Engineer: The target is a phage portal protein from Bacillota: MSEILSIEQLREMANPIIKVPNFDNTGYINIRVQRPKLLKMAAEGKIPNHLMNIAATIINGRPLSKQKELTPEEYIKEINGAMELYCRACMVEPTYEEMKEILTDDQKATIFNWGIGEVQVLDSFRTNEGNGSSNNNGKALQEKTK

The starting minibinder is: GEKEKKQVKIMIKIMVNAYMSIKRLIRKLKKNPKNFAEEFRKRLPKLREEFLELIEEGLTDEEFKEEAEKRVLTLFNYFYEKYGKEGFQ

Analyst: All structures and outcomes here are computed predictions, plausible but unconfirmed by measurement.

Engineer: Rate Val16 to Met plus Arg24 to Asn, in the binder's first helix. Val16 sits against the target's Ile79, Met83 and Phe112, and Arg24 forms a salt bridge with its Asp106.

Analyst: Very harmful, most likely. Met16 keeps the same partners, but Asn24 only grazes target Asp106, and binder Met20 loses target Met83 as the pose shifts. Either crowding or the lost charge pair could be responsible. The starting design remains the reference.

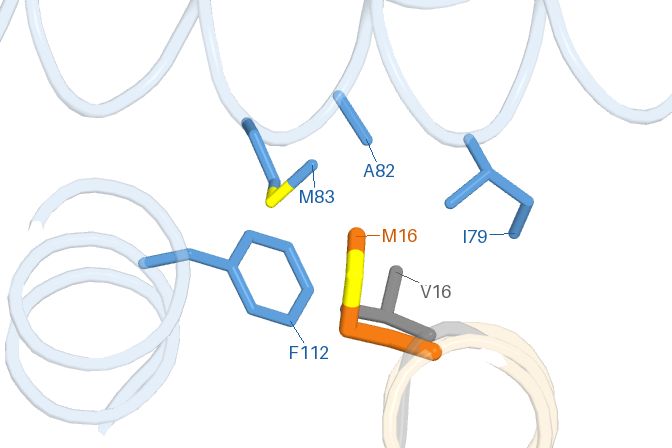
Val16 to Met, with the old side chain gray, the new one orange, and target Ile79, Met83 and Phe112 blue. Each close-up shows one of several predicted models, with close polar atoms joined by dashes; the text follows the consensus of the predictions, so the two can differ.

Engineer: I'm worried Ile10 to Val with Met20 to Gln might wreck predicted binding. Should I be? On the first helix, Ile10 touches target Val119, while Met20 lies against target Met83, Asp105, Asp106 and Ala109.

Analyst: Yes, binding is predicted to worsen greatly. Val10 still reaches Val119, but Gln20 keeps only Met83, and binder Arg27 loses its salt bridge to target Asp106. A polar amide may fill this spot less well than methionine, though neither mutation is tested alone.

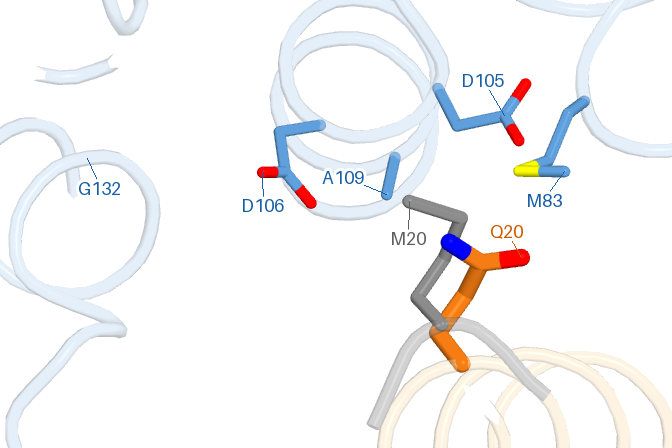
Met20 to Gln, with target Met83, Asp105, Asp106 and Ala109.

Engineer: Is the Arg48 to His design predicted to bind more tightly or more loosely than the reference? This second-helix arginine touches target Leu70 and Tyr75, pairs with Glu78 and hydrogen-bonds to the Gln67 backbone.

Analyst: Neither; it is predicted to bind about as well. His48 contacts target Leu64 and Tyr75 and hydrogen-bonds to the latter, which may offset the lost salt bridge.

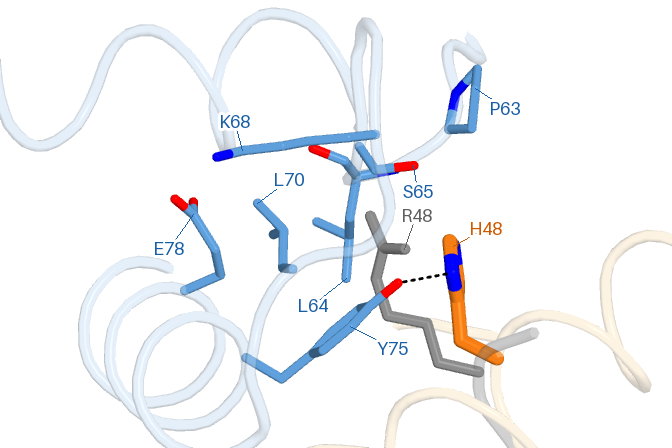
Arg48 to His, with target Leu64, Leu70, Tyr75 and Glu78.

Engineer: Is Val8 to Ser with Glu49 to Asp worse than the reference? First-helix Val8 meets target Thr57 and Gly61. Second-helix Glu49 meets target Lys68 and the like-charged Glu69.

Analyst: No, they're comparable in the predictions. Ser8 makes only glancing contacts, while Asp49 keeps Lys68 and hydrogen-bonds to the Glu69 backbone. Binder Glu53 also pairs with target Lys68, so gains and losses may cancel.

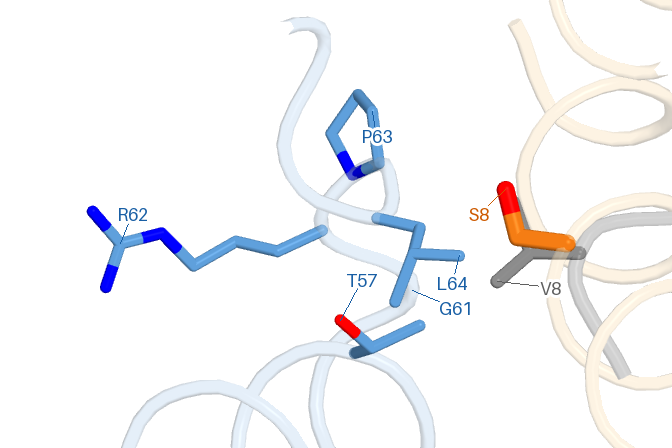
Val8 to Ser, with target Thr57, Gly61 and Arg62.

Engineer: I only have budget for designs that improve predicted binding. Does Asn17 to Ser qualify? Asn17, midway along the first helix, hydrogen-bonds to target Asn113.

Analyst: It doesn't; predicted binding goes down. The pose shifts, and Ser17 merely brushes target Leu122 and Phe125. Serine is probably too short to reproduce the amide's bond with Asn113.

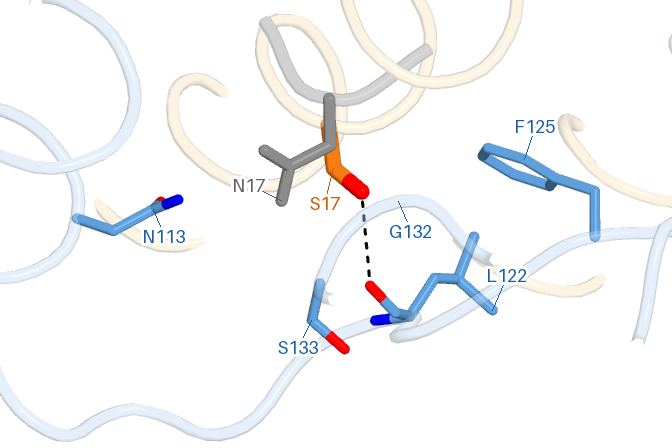
Asn17 to Ser, with target Asn113, Leu122 and Phe125.

Engineer: Does Ile12 to Leu help or hurt? This first-helix isoleucine rests against target Ile58 and Phe112.

Analyst: It hurts, according to the model. Leu12 touches target Ile54 and Ile58 but loses Phe112, and binder Met20 loses target Met83. Both side chains are hydrophobic and alike in size, so the position of the branch probably matters to the fit.

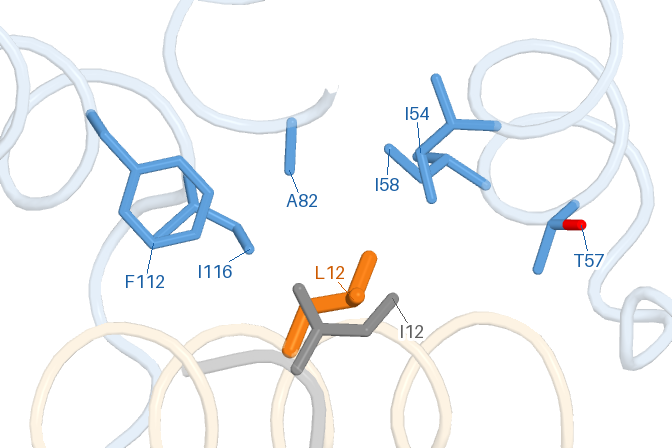
Ile12 to Leu, with target Ile54, Ile58 and Phe112.

Engineer: Rate Lys9 to Ile. A turn earlier on that helix, the lysine lies along target Ile58, Ile116 and Val119.

Analyst: Neutral, most likely. Ile9 retains only Ile116, while binder Lys5 gains a hydrogen bond to the backbone of target Ile59. Lysine's long carbon chain may already supply what this nonpolar surface needs.

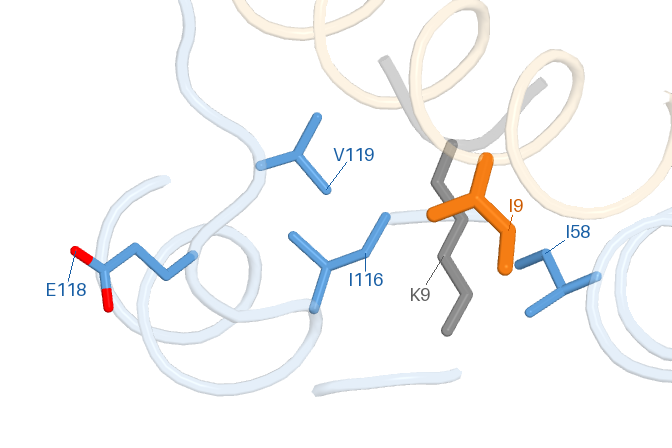
Lys9 to Ile, with target Ile58, Ile116 and Val119.

Engineer: Should I worry about Ile14 to Trp? Ile14 is on the first helix but has no lasting contact with the target.

Analyst: No, it seems to leave predicted binding alone. Trp14 reaches target Asn137, and the shifted pose brings binder Arg41 and Pro45 against target Pro72. The contacts don't explain why these additions bring no gain.

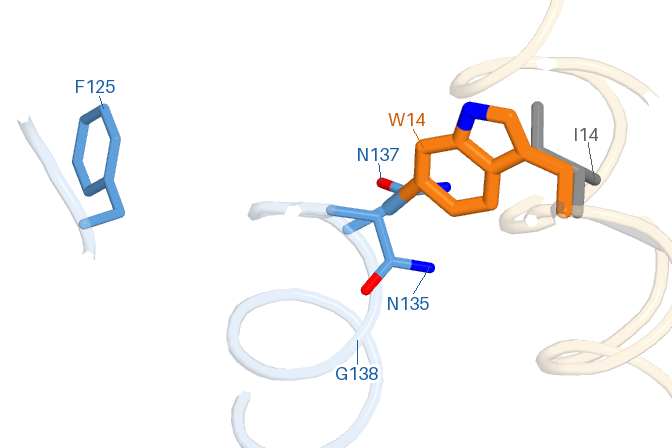
Ile14 to Trp, with target Phe125, Asn135 and Asn137.

Engineer: Is the Met15 to Glu design expected to bind more tightly or more loosely? First-helix Met15 leans on target Tyr75 and hydrogen-bonds to it through its own backbone.

Analyst: More tightly than the reference, as modelled. Glu15 hydrogen-bonds to Tyr75 through its side chain and also touches target Ile79. In the shifted pose, binder Glu4 pairs with target Arg62, and binder Pro45 meets target Pro72. A carboxylate is a good acceptor for a tyrosine hydroxyl, which may explain the gain. This design becomes the reference.

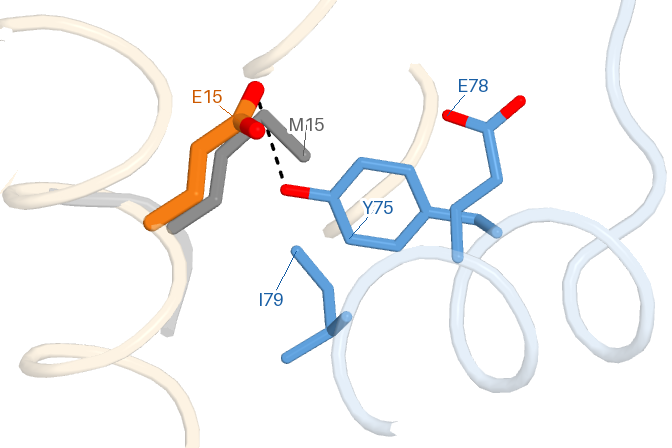
Met15 to Glu, with target Tyr75, Glu78 and Ile79.

Engineer: Is Glu49 to Lys worse than this new reference? Glu49 now only skims target Lys68.

Analyst: No, they're expected to be comparable. Lys49 has no persistent target partner, so the position is probably too peripheral for a charge reversal to matter.

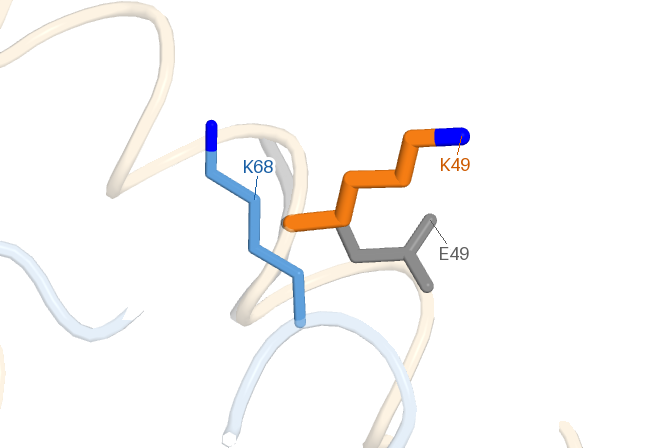
Glu49 to Lys, with target Lys68.

Engineer: Does Gly1 to Ser with Pro45 to Leu earn a place in my budget? Gly1, at the binder's tip, has no regular target contact. Pro45, in the second helix, touches target Pro72.

Analyst: It qualifies; predicted binding goes up. Ser1 stays free, while Leu45 spreads across target Leu70, Thr71, Pro72 and Tyr75. Binder Ile12, Tyr19 and Lys42 also gain target Ile58, Met83 and Pro72, respectively. Leucine offers more nonpolar surface and suits a helix better than proline, a plausible explanation, though its effect isn't isolated. Both mutations join Glu15 in the reference.

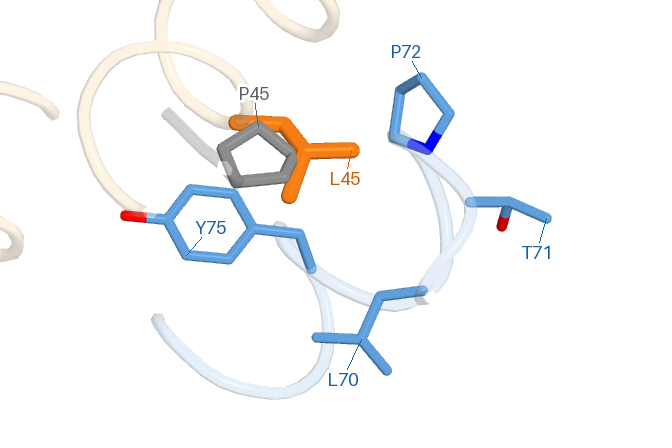
Pro45 to Leu, with target Leu70, Thr71, Pro72 and Tyr75.

Engineer: Does Glu4 to Arg help or hurt? In this reference Glu4, early in the first helix, has no stable target partner.

Analyst: Neither, by prediction. Arg4 hydrogen-bonds to the backbone of target Gly61 but also lies against target Arg62, where repulsion between positive charges may cancel the benefit.

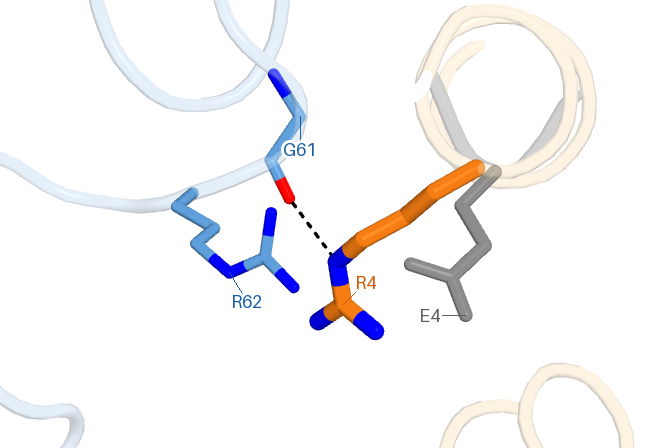
Glu4 to Arg, with target Gly61 and Arg62.

Engineer: Rate Arg41 to Lys with Arg48 to His, both in the second helix. Arg41 touches target Pro72 and Ile76 and pairs with Glu73. Arg48 touches target Tyr75 and pairs with Glu78.

Analyst: Most likely neutral. Lys41 keeps only Ile76, and His48 only Tyr75. Both salt bridges go, suggesting that they contribute little overall.

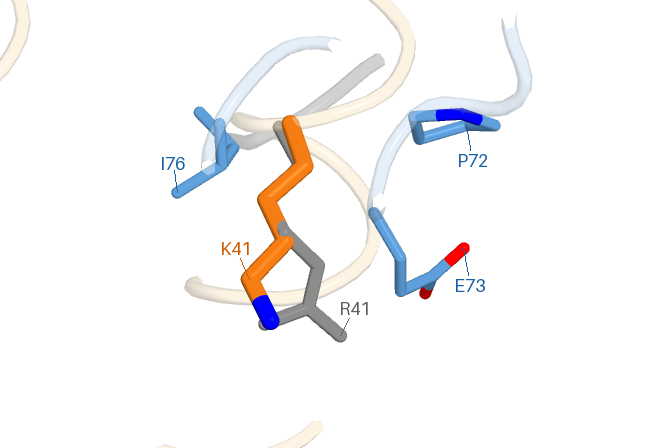
Arg41 to Lys, with target Pro72, Glu73 and Ile76.

Engineer: Should I worry about Lys13 to Glu with Tyr19 to Arg, in the first helix? Lys13 lies on target Phe112 and Ile116 and hydrogen-bonds to the Gly117 backbone. Tyr19 covers target Ile76, Ile79 and Met83 and hydrogen-bonds to Asn80.

Analyst: Yes, binding is predicted to be far worse. Neither new residue holds on to the target, and binder Met20, Leu45 and Arg48 lose contacts as the pose moves. Glutamate can't donate lysine's hydrogen bond, and arginine probably suits the hydrophobic patch poorly, but their shares of the damage can't be separated.

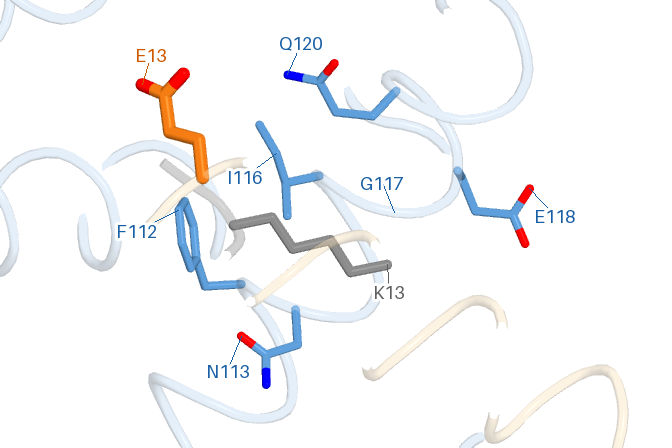
Lys13 to Glu, with target Phe112, Ile116 and Gly117.

Engineer: Is predicted binding tighter or looser with Arg41 to Lys alone, where the arginine meets target Pro72, Glu73 and Ile76?

Analyst: Neither; computed binding is about the same. Lys41 keeps those partners, including the salt bridge with Glu73, so one long, positive side chain apparently substitutes for the other.

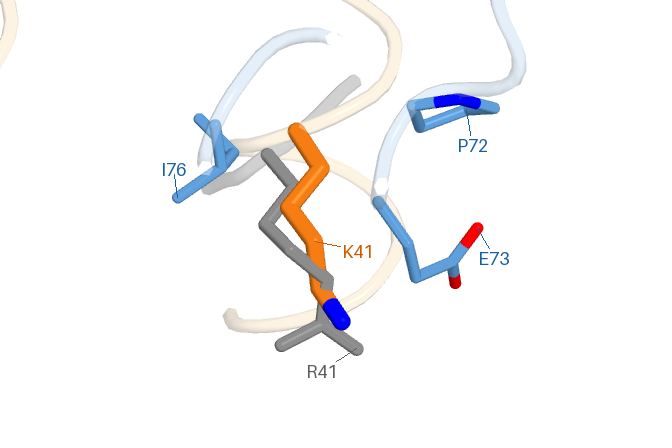
Arg41 to Lys, with target Pro72, Glu73 and Ile76.

Engineer: Is Lys6 to Arg worse than the reference? Lys6, in the first helix, makes no consistent target contact.

Analyst: No, the model has them level. Arg6 just brushes target Val119 and Gln120, probably too lightly to matter.

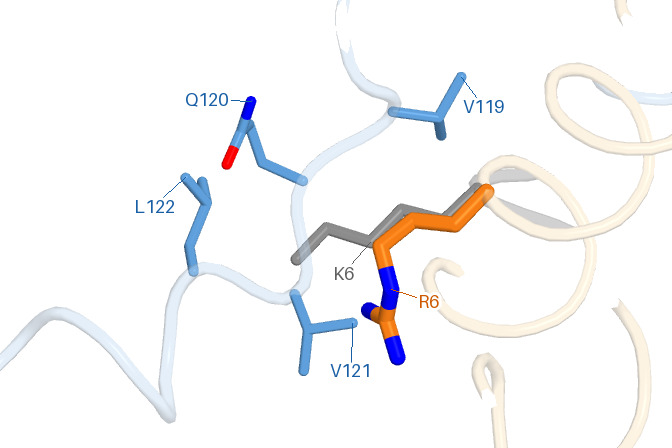
Lys6 to Arg, with target Val119 and Gln120.

Engineer: Does Lys3 to Leu together with Lys6 to Arg qualify for my budget? Neither first-helix lysine has a settled target partner.

Analyst: It doesn't; predicted binding is flat. Leu3 stays unengaged, and Arg6 now rests on target Val119. Extra contact with that loop seems to add little.

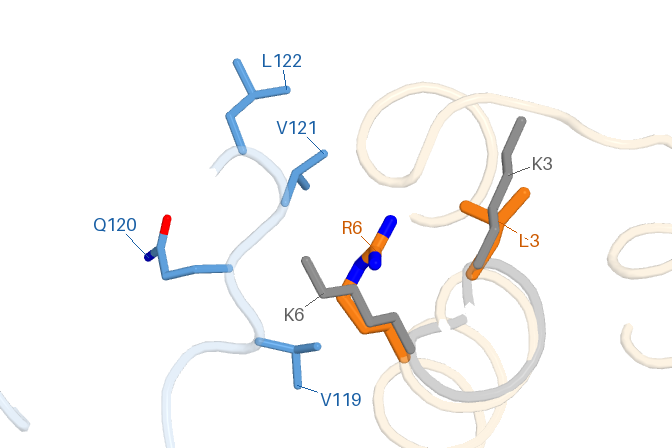
Lys6 to Arg and Lys3 to Leu, with target Val119, Gln120, Val121 and Leu122.

Engineer: Does Arg41 to Leu with Glu66 to Lys help or hurt? Arg41 has its contacts with target Pro72, Glu73 and Ile76, while third-helix Glu66 has none that last.

Analyst: Neither, in the predictions. Leu41 keeps only Ile76, and Lys66 finds no partner. Every residue tried at binder position 41 touches target Ile76, so that contact may matter more than the charge.

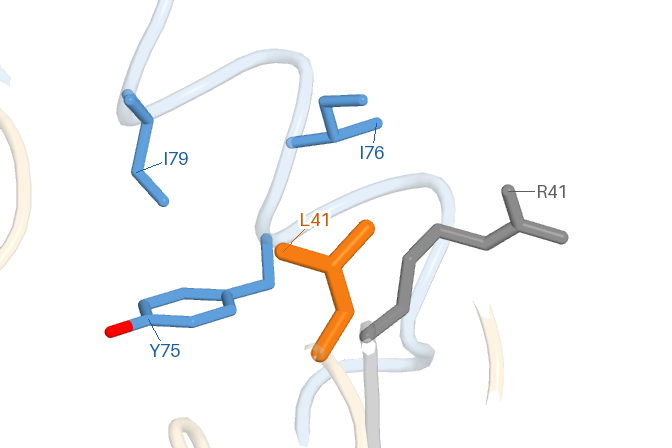
Arg41 to Leu, with the old binder laid onto the new pose beside target Tyr75, Ile76 and Ile79.

Engineer: Rate Arg48 to His alone on this reference, where the arginine touches target Tyr75 and pairs with Glu78.

Analyst: Neutral, most likely. His48 keeps Tyr75 and gives up the salt bridge. In the shifted pose, binder Leu52 meets target Pro63 and binder Glu56 pairs with target Lys66, which may compensate.

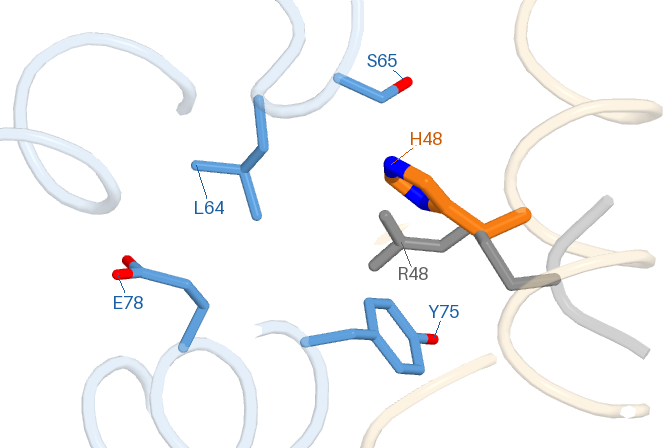
Arg48 to His, with target Leu64, Tyr75 and Glu78.

Engineer: Which design is best overall?

Analyst: The one carrying Gly1 to Ser, Met15 to Glu and Pro45 to Leu. It is predicted to bind far better than the start, with a confidently modelled interface: SEKEKKQVKIMIKIEVNAYMSIKRLIRKLKKNPKNFAEEFRKRLLKLREEFLELIEEGLTDEEFKEEAEKRVLTLFNYFYEKYGKEGFQ

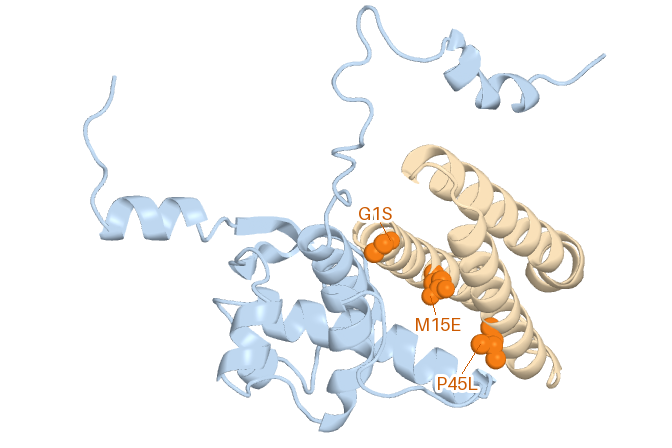
The final complex, with the target pale blue, the binder pale orange and the side chains that differ from the start as orange spheres.

Engineer: What does this target want from a binder?

Analyst: The predictions favor a first helix that lays Ile12, Val16, Tyr19 and Met20 across the target's hydrophobic Ile58, Ile79, Met83 and Phe112. Around these they favor polar side chains with enough reach: binder Glu15 for target Tyr75, Asn17 for target Asn113, and Lys13 for the target's Gly117 backbone. Binder Lys23, Arg24 and Arg27 supply positive charge to target Asp105 and Asp106.

On the second helix, they favor a nonpolar Leu45 against target Pro72 and Tyr75. Binder positions 41, 48 and 49 tolerate the replacements tried, and added contacts at 4, 6 and 14 bring no gain.

They argue against leucine at binder position 12 and serine at 17. The largest predicted losses come from paired mutations, Met16 with Asn24, Val10 with Gln20, and Glu13 with Arg19, so avoid those combinations and treat their individual members with caution.